# Swapping side chains on a minibinder for an HxlR family regulator

The starting design was a 65-residue minibinder whose two helices lay against a largely helical surface of its target, a transcriptional regulator of the HxlR family. All structures and outcomes here were computed, so the verdicts reflect predicted interfaces rather than measured affinities.

Target sequence: MQPSHAEMTNDTSINDAVNPETSSAESLDDAAFDHPCPIRDVLDRIGDRWSLLILEALAQKTLRFNELHRHIDDISRQMLSRTLKRLEADGFIHRTIYAEVPPRVEYTLTPLGHSFLQPMQLLIQWADKNHAEICRSRRQARQRDA

Starting binder: SIRYEIADLWEAFAKQMKELIDLYEEVKRKGGEGAREKKREIRRQMRRLVRAFERALIRVVERAS

In silico complex, binder last:
Amino acid sequence: MQPSHAEMTNDTSINDAVNPETSSAESLDDAAFDHPCPIRDVLDRIGDRWSLLILEALAQKTLRFNELHRHIDDISRQMLSRTLKRLEADGFIHRTIYAEVPPRVEYTLTPLGHSFLQPMQLLIQWADKNHAEICRSRRQARQRDA
Amino acid sequence: SIRYEIADLWEAFAKQMKELIDLYEEVKRKGGEGAREKKREIRRQMRRLVRAFERALIRVVERAS
Repeated sequence: MQPSHAEMTNDTSINDAVNPETSSAESLDDAAFDHPCPIRDVLDRIGDRWSLLILEALAQKTLRFNELHRHIDDISRQMLSRTLKRLEADGFIHRTIYAEVPPRVEYTLTPLGHSFLQPMQLLIQWADKNHAEICRSRRQARQRDA
Repeated sequence: SIRYEIADLWEAFAKQMKELIDLYEEVKRKGGEGAREKKREIRRQMRRLVRAFERALIRVVERAS
């Protein structure tokens, strides 16, 4: 007498429909004592105001050190240098050195840097768009009165 | 400008969230009686912090318009 091999289902397409009950986030949190929280690490590395301002500036275009320093009010050269080194080491920016006399150094935003800024860029772009529209309306109203 | 206000909010949020994460991890690591309720309270505080940050961002954007 053999136990029957129950072929319970051959329908694998149902698995896709049932997956809403599966939660993967629960198991990652419970196993975190040997794997530090990734969010905590990210916040520790780029949670300062200078990191955000540098990344935002480089999202617009490639910049040199002195251009970044002029673009960001009140940052010291020491803080800018330290922050750039950290952002490069973590892969948020890329530093390129051109063999010139004197050497030219440029900074660019990496795809990782762009992906961090996406939610912030949406909010900033909304503000810039709406502000420009309001200014246009004011100019038109003044021209009609003139 | 709006960029500097957003950067200041980001830094404040990051500092406070790191403190909550550190507390959550300590409670999780120690375990014991009451740990489940403490973790639940810390998650509520994390959610409140996220909502406060979102509201502050919206207010900064609205003032710039």

The binder's first helix made most of the contacts. Its W10 nestled among target L43, I46, G47, L52 and F116, while its D8, K18 and D22 formed salt bridges with target R49, D44 and R40, respectively. On the second helix, binder F53, L57 and V61 followed a hydrophobic strip formed by target M120, L123, W126 and A127.

Each trial was built on and compared with the baseline, the best design up to that point.

## Trial 1: W to L at position 10, E to Y at 11, E to M at 25

In the first helix, binder W10 filled its pocket and hydrogen-bonded to the backbone of target I46. Binder E11 lay against target D48 and R49, and binder E25 grazed target C37. Predicted binding was far weaker, and the variant could not be placed reliably. Losing the large tryptophan ring is a plausible cause, though any of the swaps may have contributed.

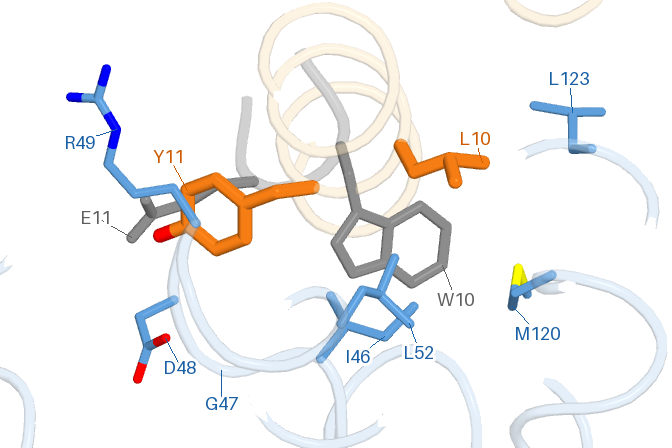
W to L at position 10 and E to Y at 11 near target I46, D48, R49 and L52, with old side chains gray, new ones orange and target residues blue. The close-ups each come from a single predicted structure, whose polar contacts are dashed; the text goes by what most predictions agree on, which may be fewer bonds.

## Trial 2: W to Y at position 10

Binder W10, in the pocket lined by target L43, L52 and F116, was swapped alone. Computed binding went down. Tyrosine kept the hydrogen bond to the target's I46 backbone and reached D48, but lost L43. Its smaller, more polar ring probably filled the pocket less well.

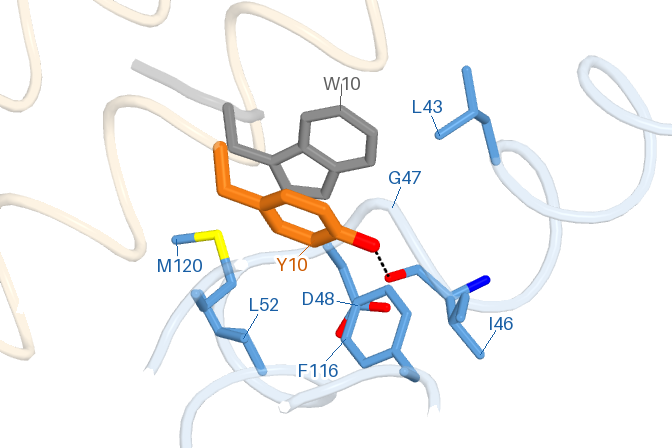
W to Y at position 10 among target L43, I46, L52 and F116.

## Trial 3: K to I at position 18

Binder K18 touched target R40 and L43 and formed a salt bridge with D44. Predicted binding hardly changed, and the swap was not kept. Isoleucine touched the same residues without a charge. Losing the attraction to target D44 may have been offset by removing repulsion from R40.

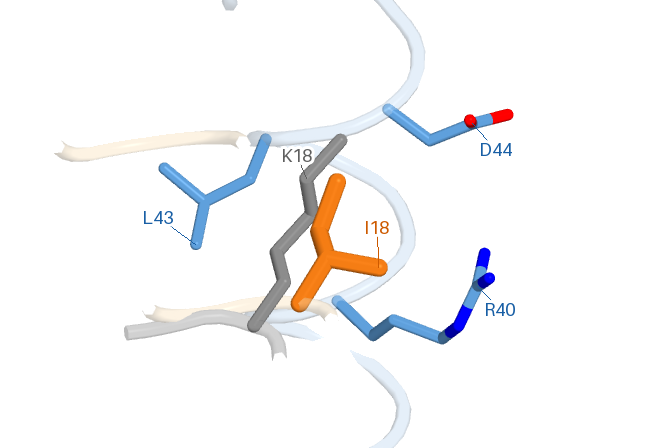
K to I at position 18 beside target R40, L43 and D44.

## Trial 4: E to I at position 62, S to H at 65

Near the binder's C-terminus, E62 had no lasting target contact and S65 only brushed target H131. The pair outperformed the starting design in silico and became the baseline. Binder I62 now rested on target I134, and binder H65 on target H131. This extra packing probably secured the end of the second helix, although the trial did not separate the swaps.

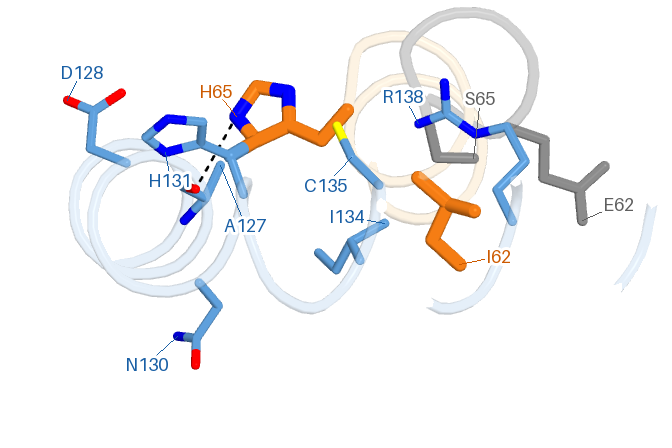
E to I at position 62 and S to H at 65 near target H131 and I134.

## Trial 5: R to S at position 36

Binder R36, in the second helix, hydrogen-bonded to the backbone of target N10. Computed binding stayed level, so the baseline stood. Serine made no steady contact, suggesting that this bond to the target's N-terminal region was dispensable.

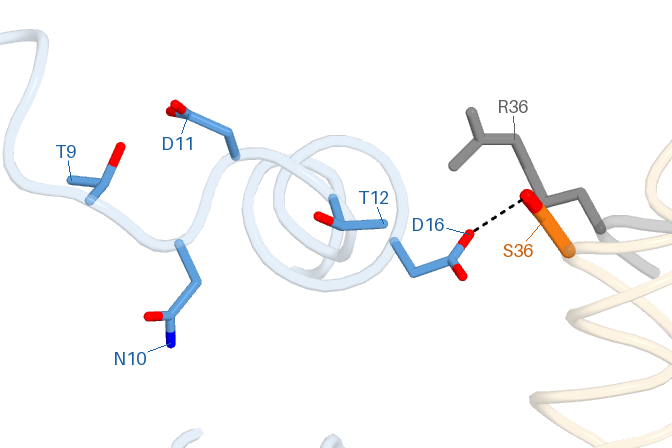
R to S at position 36 near target T9, N10 and D11.

## Trial 6: E to A at position 11, R to N at 47

Binder E11 touched target D48 and R49, while binder R47, in the second helix, formed a salt bridge with target D30 and leaned on F33. Together, the swaps were predicted to impair binding. Alanine retained only target D48. Asparagine touched target D29 and F33 but replaced the salt bridge with a hydrogen bond. Either the reduced packing or the lost charge pair could explain the decline.

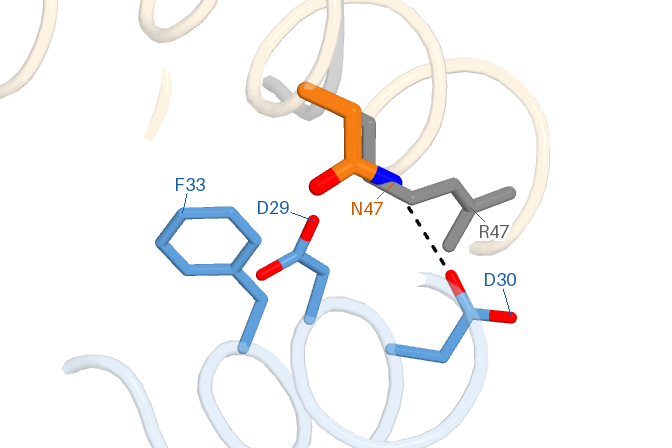
R to N at position 47 beside target D29, D30 and F33.

## Trial 7: R to E at position 36, H to Q at 65

Binder R36 reached the backbone of target N10, and binder H65 sat against target H131. Predicted binding was about the same, and neither swap was kept. In a shifted pose, glutamate found no steady partner and glutamine skimmed target H131, C135 and R138. Neither old side chain appeared essential.

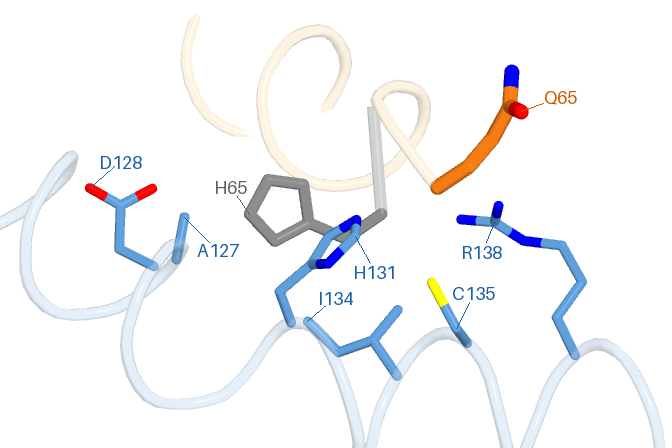
H to Q at position 65 near target H131, C135 and R138.

## Trial 8: D to L at position 8, K to M at 18

Binder D8 and K18 formed salt bridges from the first helix to target R49 and D44, respectively. The variant roughly matched the baseline in silico and was set aside. Leucine lay against target R49 and methionine against R40, L43 and D44, while the pose shifted and binder Y4 gained contacts with target R49 and W50. These interactions may have compensated for the missing salt bridges.

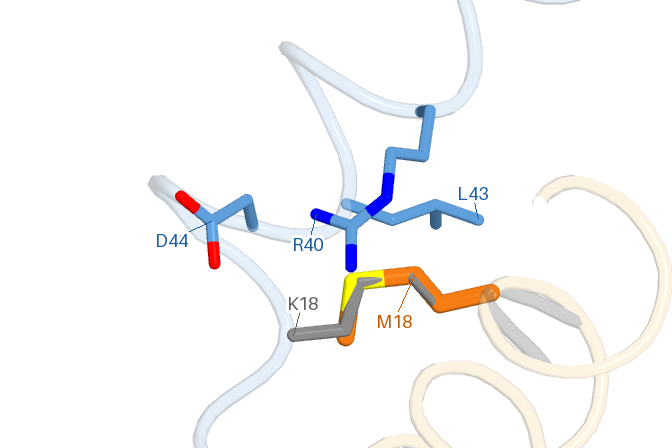
K to M at position 18 beside target R40, L43 and D44, with the old binder laid onto the new pose.

## Trial 9: I to G at position 6

Binder I6, early in the first helix, rested against target I124. Computed binding fell sharply, and no dependable pose emerged. Glycine offers no side chain for packing and tends to destabilize helices, so it may have both removed a hydrophobic contact and loosened the helix that carries binder W10.

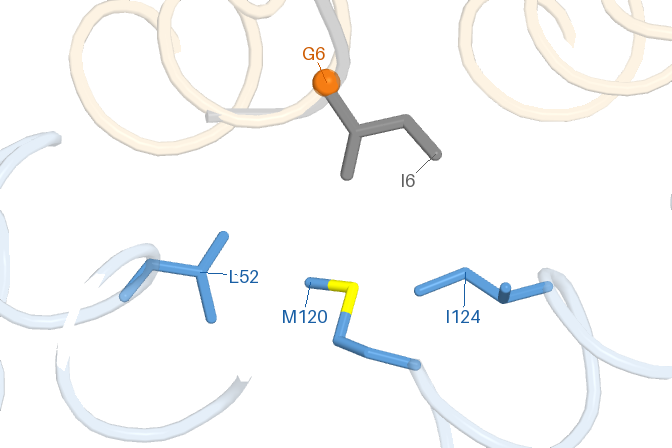
I to G at position 6 near target L52, M120 and I124, with the variant laid onto the earlier pose.

## Trial 10: R to E at positions 36 and 48, H to S at 65

Binder R36 bonded to the backbone of target N10, binder R48 had no regular partner, and binder H65 touched target H131. Predicted binding held steady, leaving the baseline in place. The pose moved, neither glutamate engaged the target, and serine still reached target H131. This hints that binder I62 mattered more than H65 in trial 4, though the accompanying swaps blur the comparison.

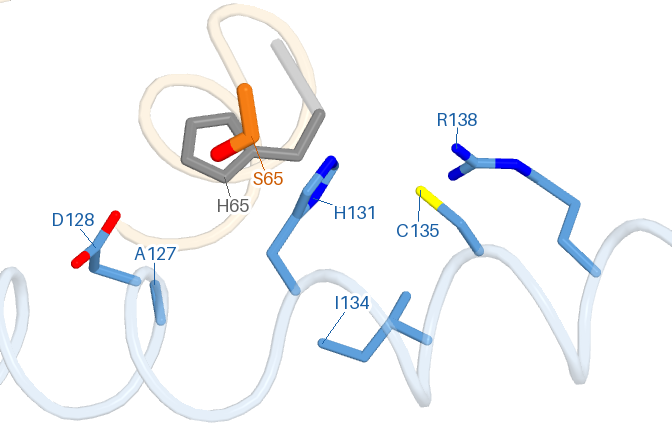
H to S at position 65 near target D128, H131 and I134.

## Trial 11: K to G at position 18, R to N at 43, F to M at 53

Binder K18 paired with target D44. On the second helix, binder R43 paired with target D34 and touched F33, while binder F53 grazed target M120. The variant was predicted to bind more weakly. Glycine only brushed target R40 and L43, asparagine kept F33 without the salt bridge, and methionine still skimmed M120. The binder also shifted, separating its R47 from target D30. Lost packing, lost charge pairs and a more flexible helix are all plausible causes.

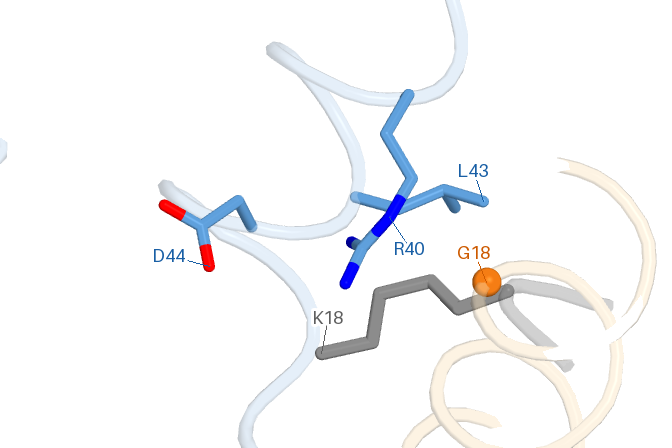
K to G at position 18 beside target R40, L43 and D44.

## Trial 12: H to V at position 65

The binder's terminal H65 lay against target H131. With valine there, the design underperformed in silico. Yet valine touched target A127, H131 and I134, and its backbone hydrogen-bonded to target R138. The contacts do not explain the decline.

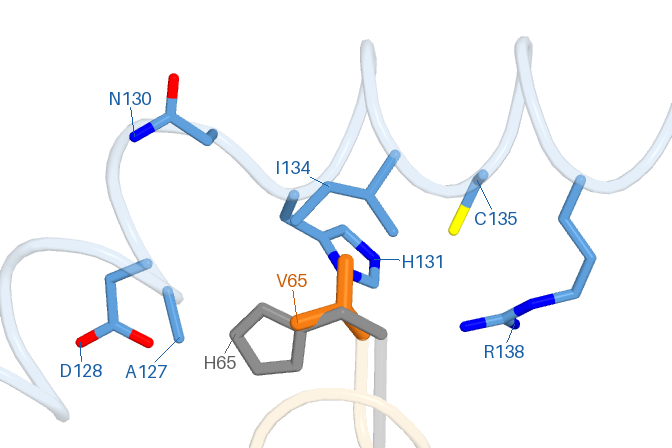
H to V at position 65 among target A127, H131, I134 and R138.

## Trial 13: A to E at position 7, R to F at 43

Binder A7 was tucked against target R49 and L53, and binder R43 contacted target F33 and D34. Predicted binding was much weaker, with no trustworthy placement to inspect. A larger, charged glutamate may not have fitted the alanine's space, but the swap at position 43 could also have contributed.

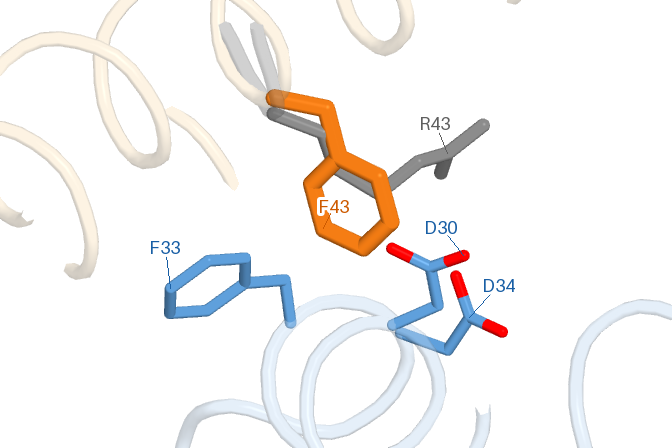
R to F at position 43 near target D30, F33 and D34, with the variant laid onto the earlier pose.

## Trial 14: R to D at position 47

Binder R47 formed a salt bridge with target D30 and leaned on F33. Reversing its charge was predicted to impair binding. Aspartate made no steady contact, the pose shifted, and binder R43 lost its salt bridge to target D34. A short, negative side chain probably suited this acidic stretch poorly.

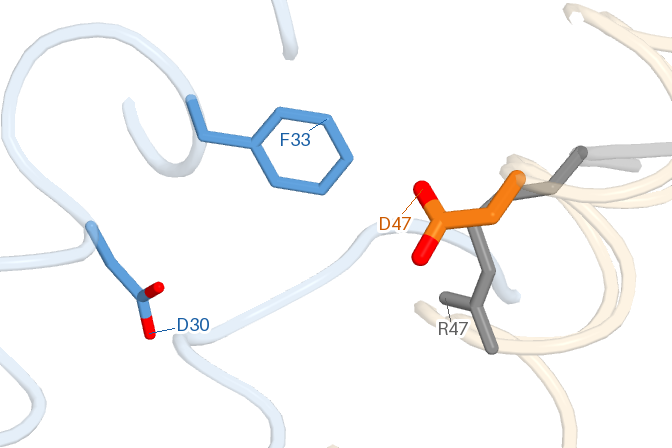
R to D at position 47 near target D30 and F33.

## Trial 15: R to H at position 3, W to Y at 10

Binder R3 formed a salt bridge with target E56 and hydrogen-bonded to H71, while binder W10 occupied its pocket. Computed binding dropped steeply. Histidine only grazed target L53 and E56, and tyrosine again lost target L43. Tyrosine had already been unfavorable alone, and losing the arginine's contacts may have compounded the poorer fit.

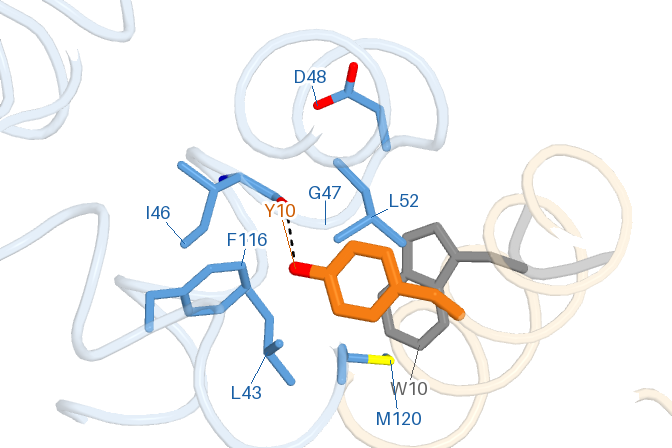
W to Y at position 10 among target L43, L52, F116 and M120.

## Trial 16: Y to F at position 4, I to Y at 21, L to F at 57

Binder Y4 touched target L53 and hydrogen-bonded to the backbone of D73. Binder I21 met target P36, I39 and R40, and binder L57 met target L123. The variant underperformed by a wide margin in silico. Binder F4, lacking a hydroxyl, lost the hydrogen bond. Binder Y21 reached target F33 and L43, and binder F57 added target M120 and I124. The pose shifted, so the larger rings may have gained neighbors at the expense of the overall fit.

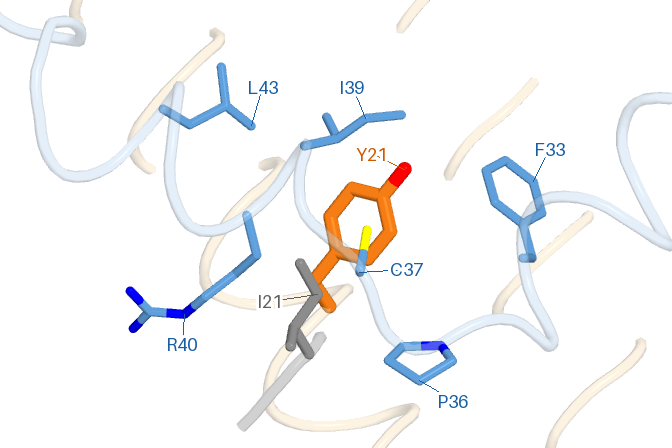
I to Y at position 21 among target F33, I39, R40 and L43.

## Trial 17: R to D at position 59

Binder R59, late in the second helix, had no lasting contact with the target. The swap was predicted to improve binding and joined the baseline. Aspartate formed a salt bridge with target R138, while binder L57 gained contact with target M120 and binder I58 with target W126. Turning a positive charge negative near that target arginine probably helped the helix settle.

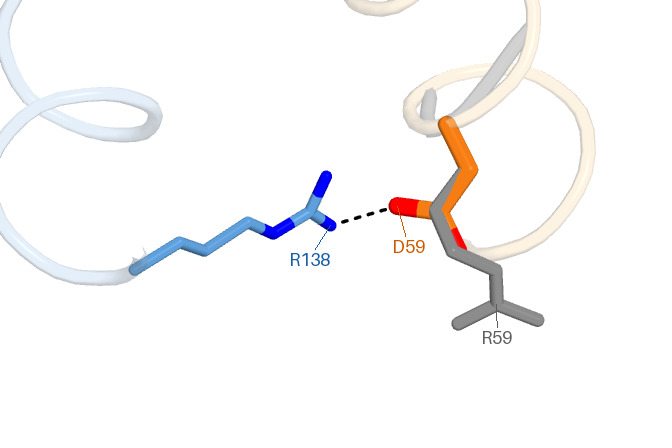
R to D at position 59 beside target R138, with the old binder laid onto the new pose.

## Trial 18: R to P at position 3, K to R at 28, L to V at 57

Binder R3 touched target L53 and hydrogen-bonded to H71, binder K28 brushed target D34 and H35, and binder L57 lay on target M120 and L123. This variant was predicted to bind more tightly, and all three swaps entered the baseline. Proline merely grazed target L53, arginine skimmed target E21, and valine kept only target L123, which hardly explains the gain. However, binder I6 now reached target M120 and binder A7 reached target L52, so the first helix may have seated better. Proline is also often tolerated in a helix's first turn.

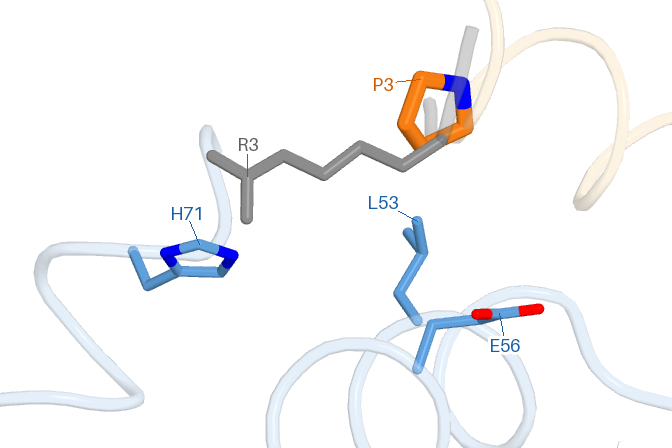
R to P at position 3 near target L53, E56 and H71.

## Trial 19: F to I at position 13, R to Q at 43

In this baseline, neither binder F13 nor R43 steadily touched the target. Computed binding was essentially unchanged, and the swaps were not kept. Isoleucine also found no partner. Glutamine lay against target F33 and hydrogen-bonded to its backbone, a gain perhaps offset by binder Y4 losing its bond to the backbone of target H71.

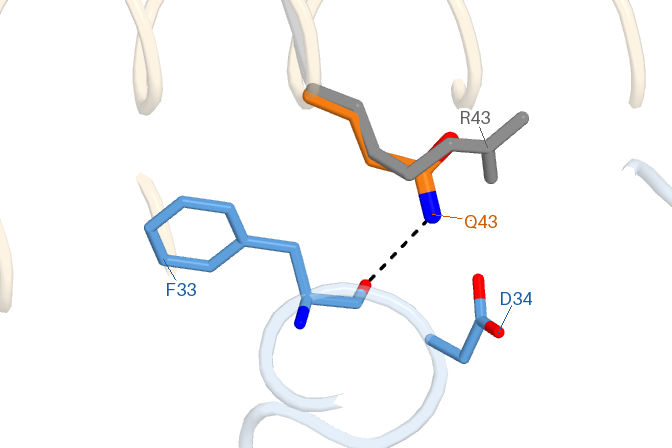
R to Q at position 43 near target F33 and D34, with the old binder laid onto the new pose.

## The final design

The best design came from trial 18, with a confidently modelled interface and far stronger predicted binding than the start. It carried R to P at position 3, K to R at 28, L to V at 57, R to D at 59, E to I at 62 and S to H at 65.

Final binder: SIPYEIADLWEAFAKQMKELIDLYEEVRRKGGEGAREKKREIRRQMRRLVRAFERAVIDVVIRAH

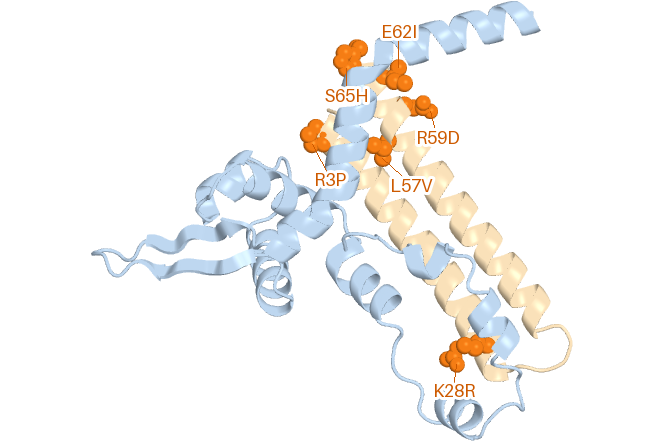
The final complex, with the target pale blue, the binder pale orange and side chains that differ from the start as orange spheres.

## What this target wants from a binder

On the binder's first helix, the predictions favor tryptophan at position 10, filling the pocket of target L43, L52 and F116 while hydrogen-bonding to the I46 backbone. They also favor a hydrophobic side chain at binder position 6, against target M120 and I124. Tyrosine at 4, a small residue at 7 and isoleucine at 21 look worth keeping, though that evidence comes from combined swaps. Binder positions 8 and 18 accepted hydrophobic replacements for their salt bridges.

On the second helix, the predictions favor complementary charges: negative at position 59 for target R138, and positive at 47 for target D30, although the latter contact was absent from the final interface. Aliphatic side chains at binder positions 57, 58, 61 and 62 covered the target helix from L123 to I134. Position 65 accepted polar histidine, glutamine or serine.

The predictions argue against a smaller ring at binder position 10, glycine within the first helix, aspartate at 47 and valine at 65. More tentatively, they disfavor glutamate at 7 and bulky aromatics at 21 and 57.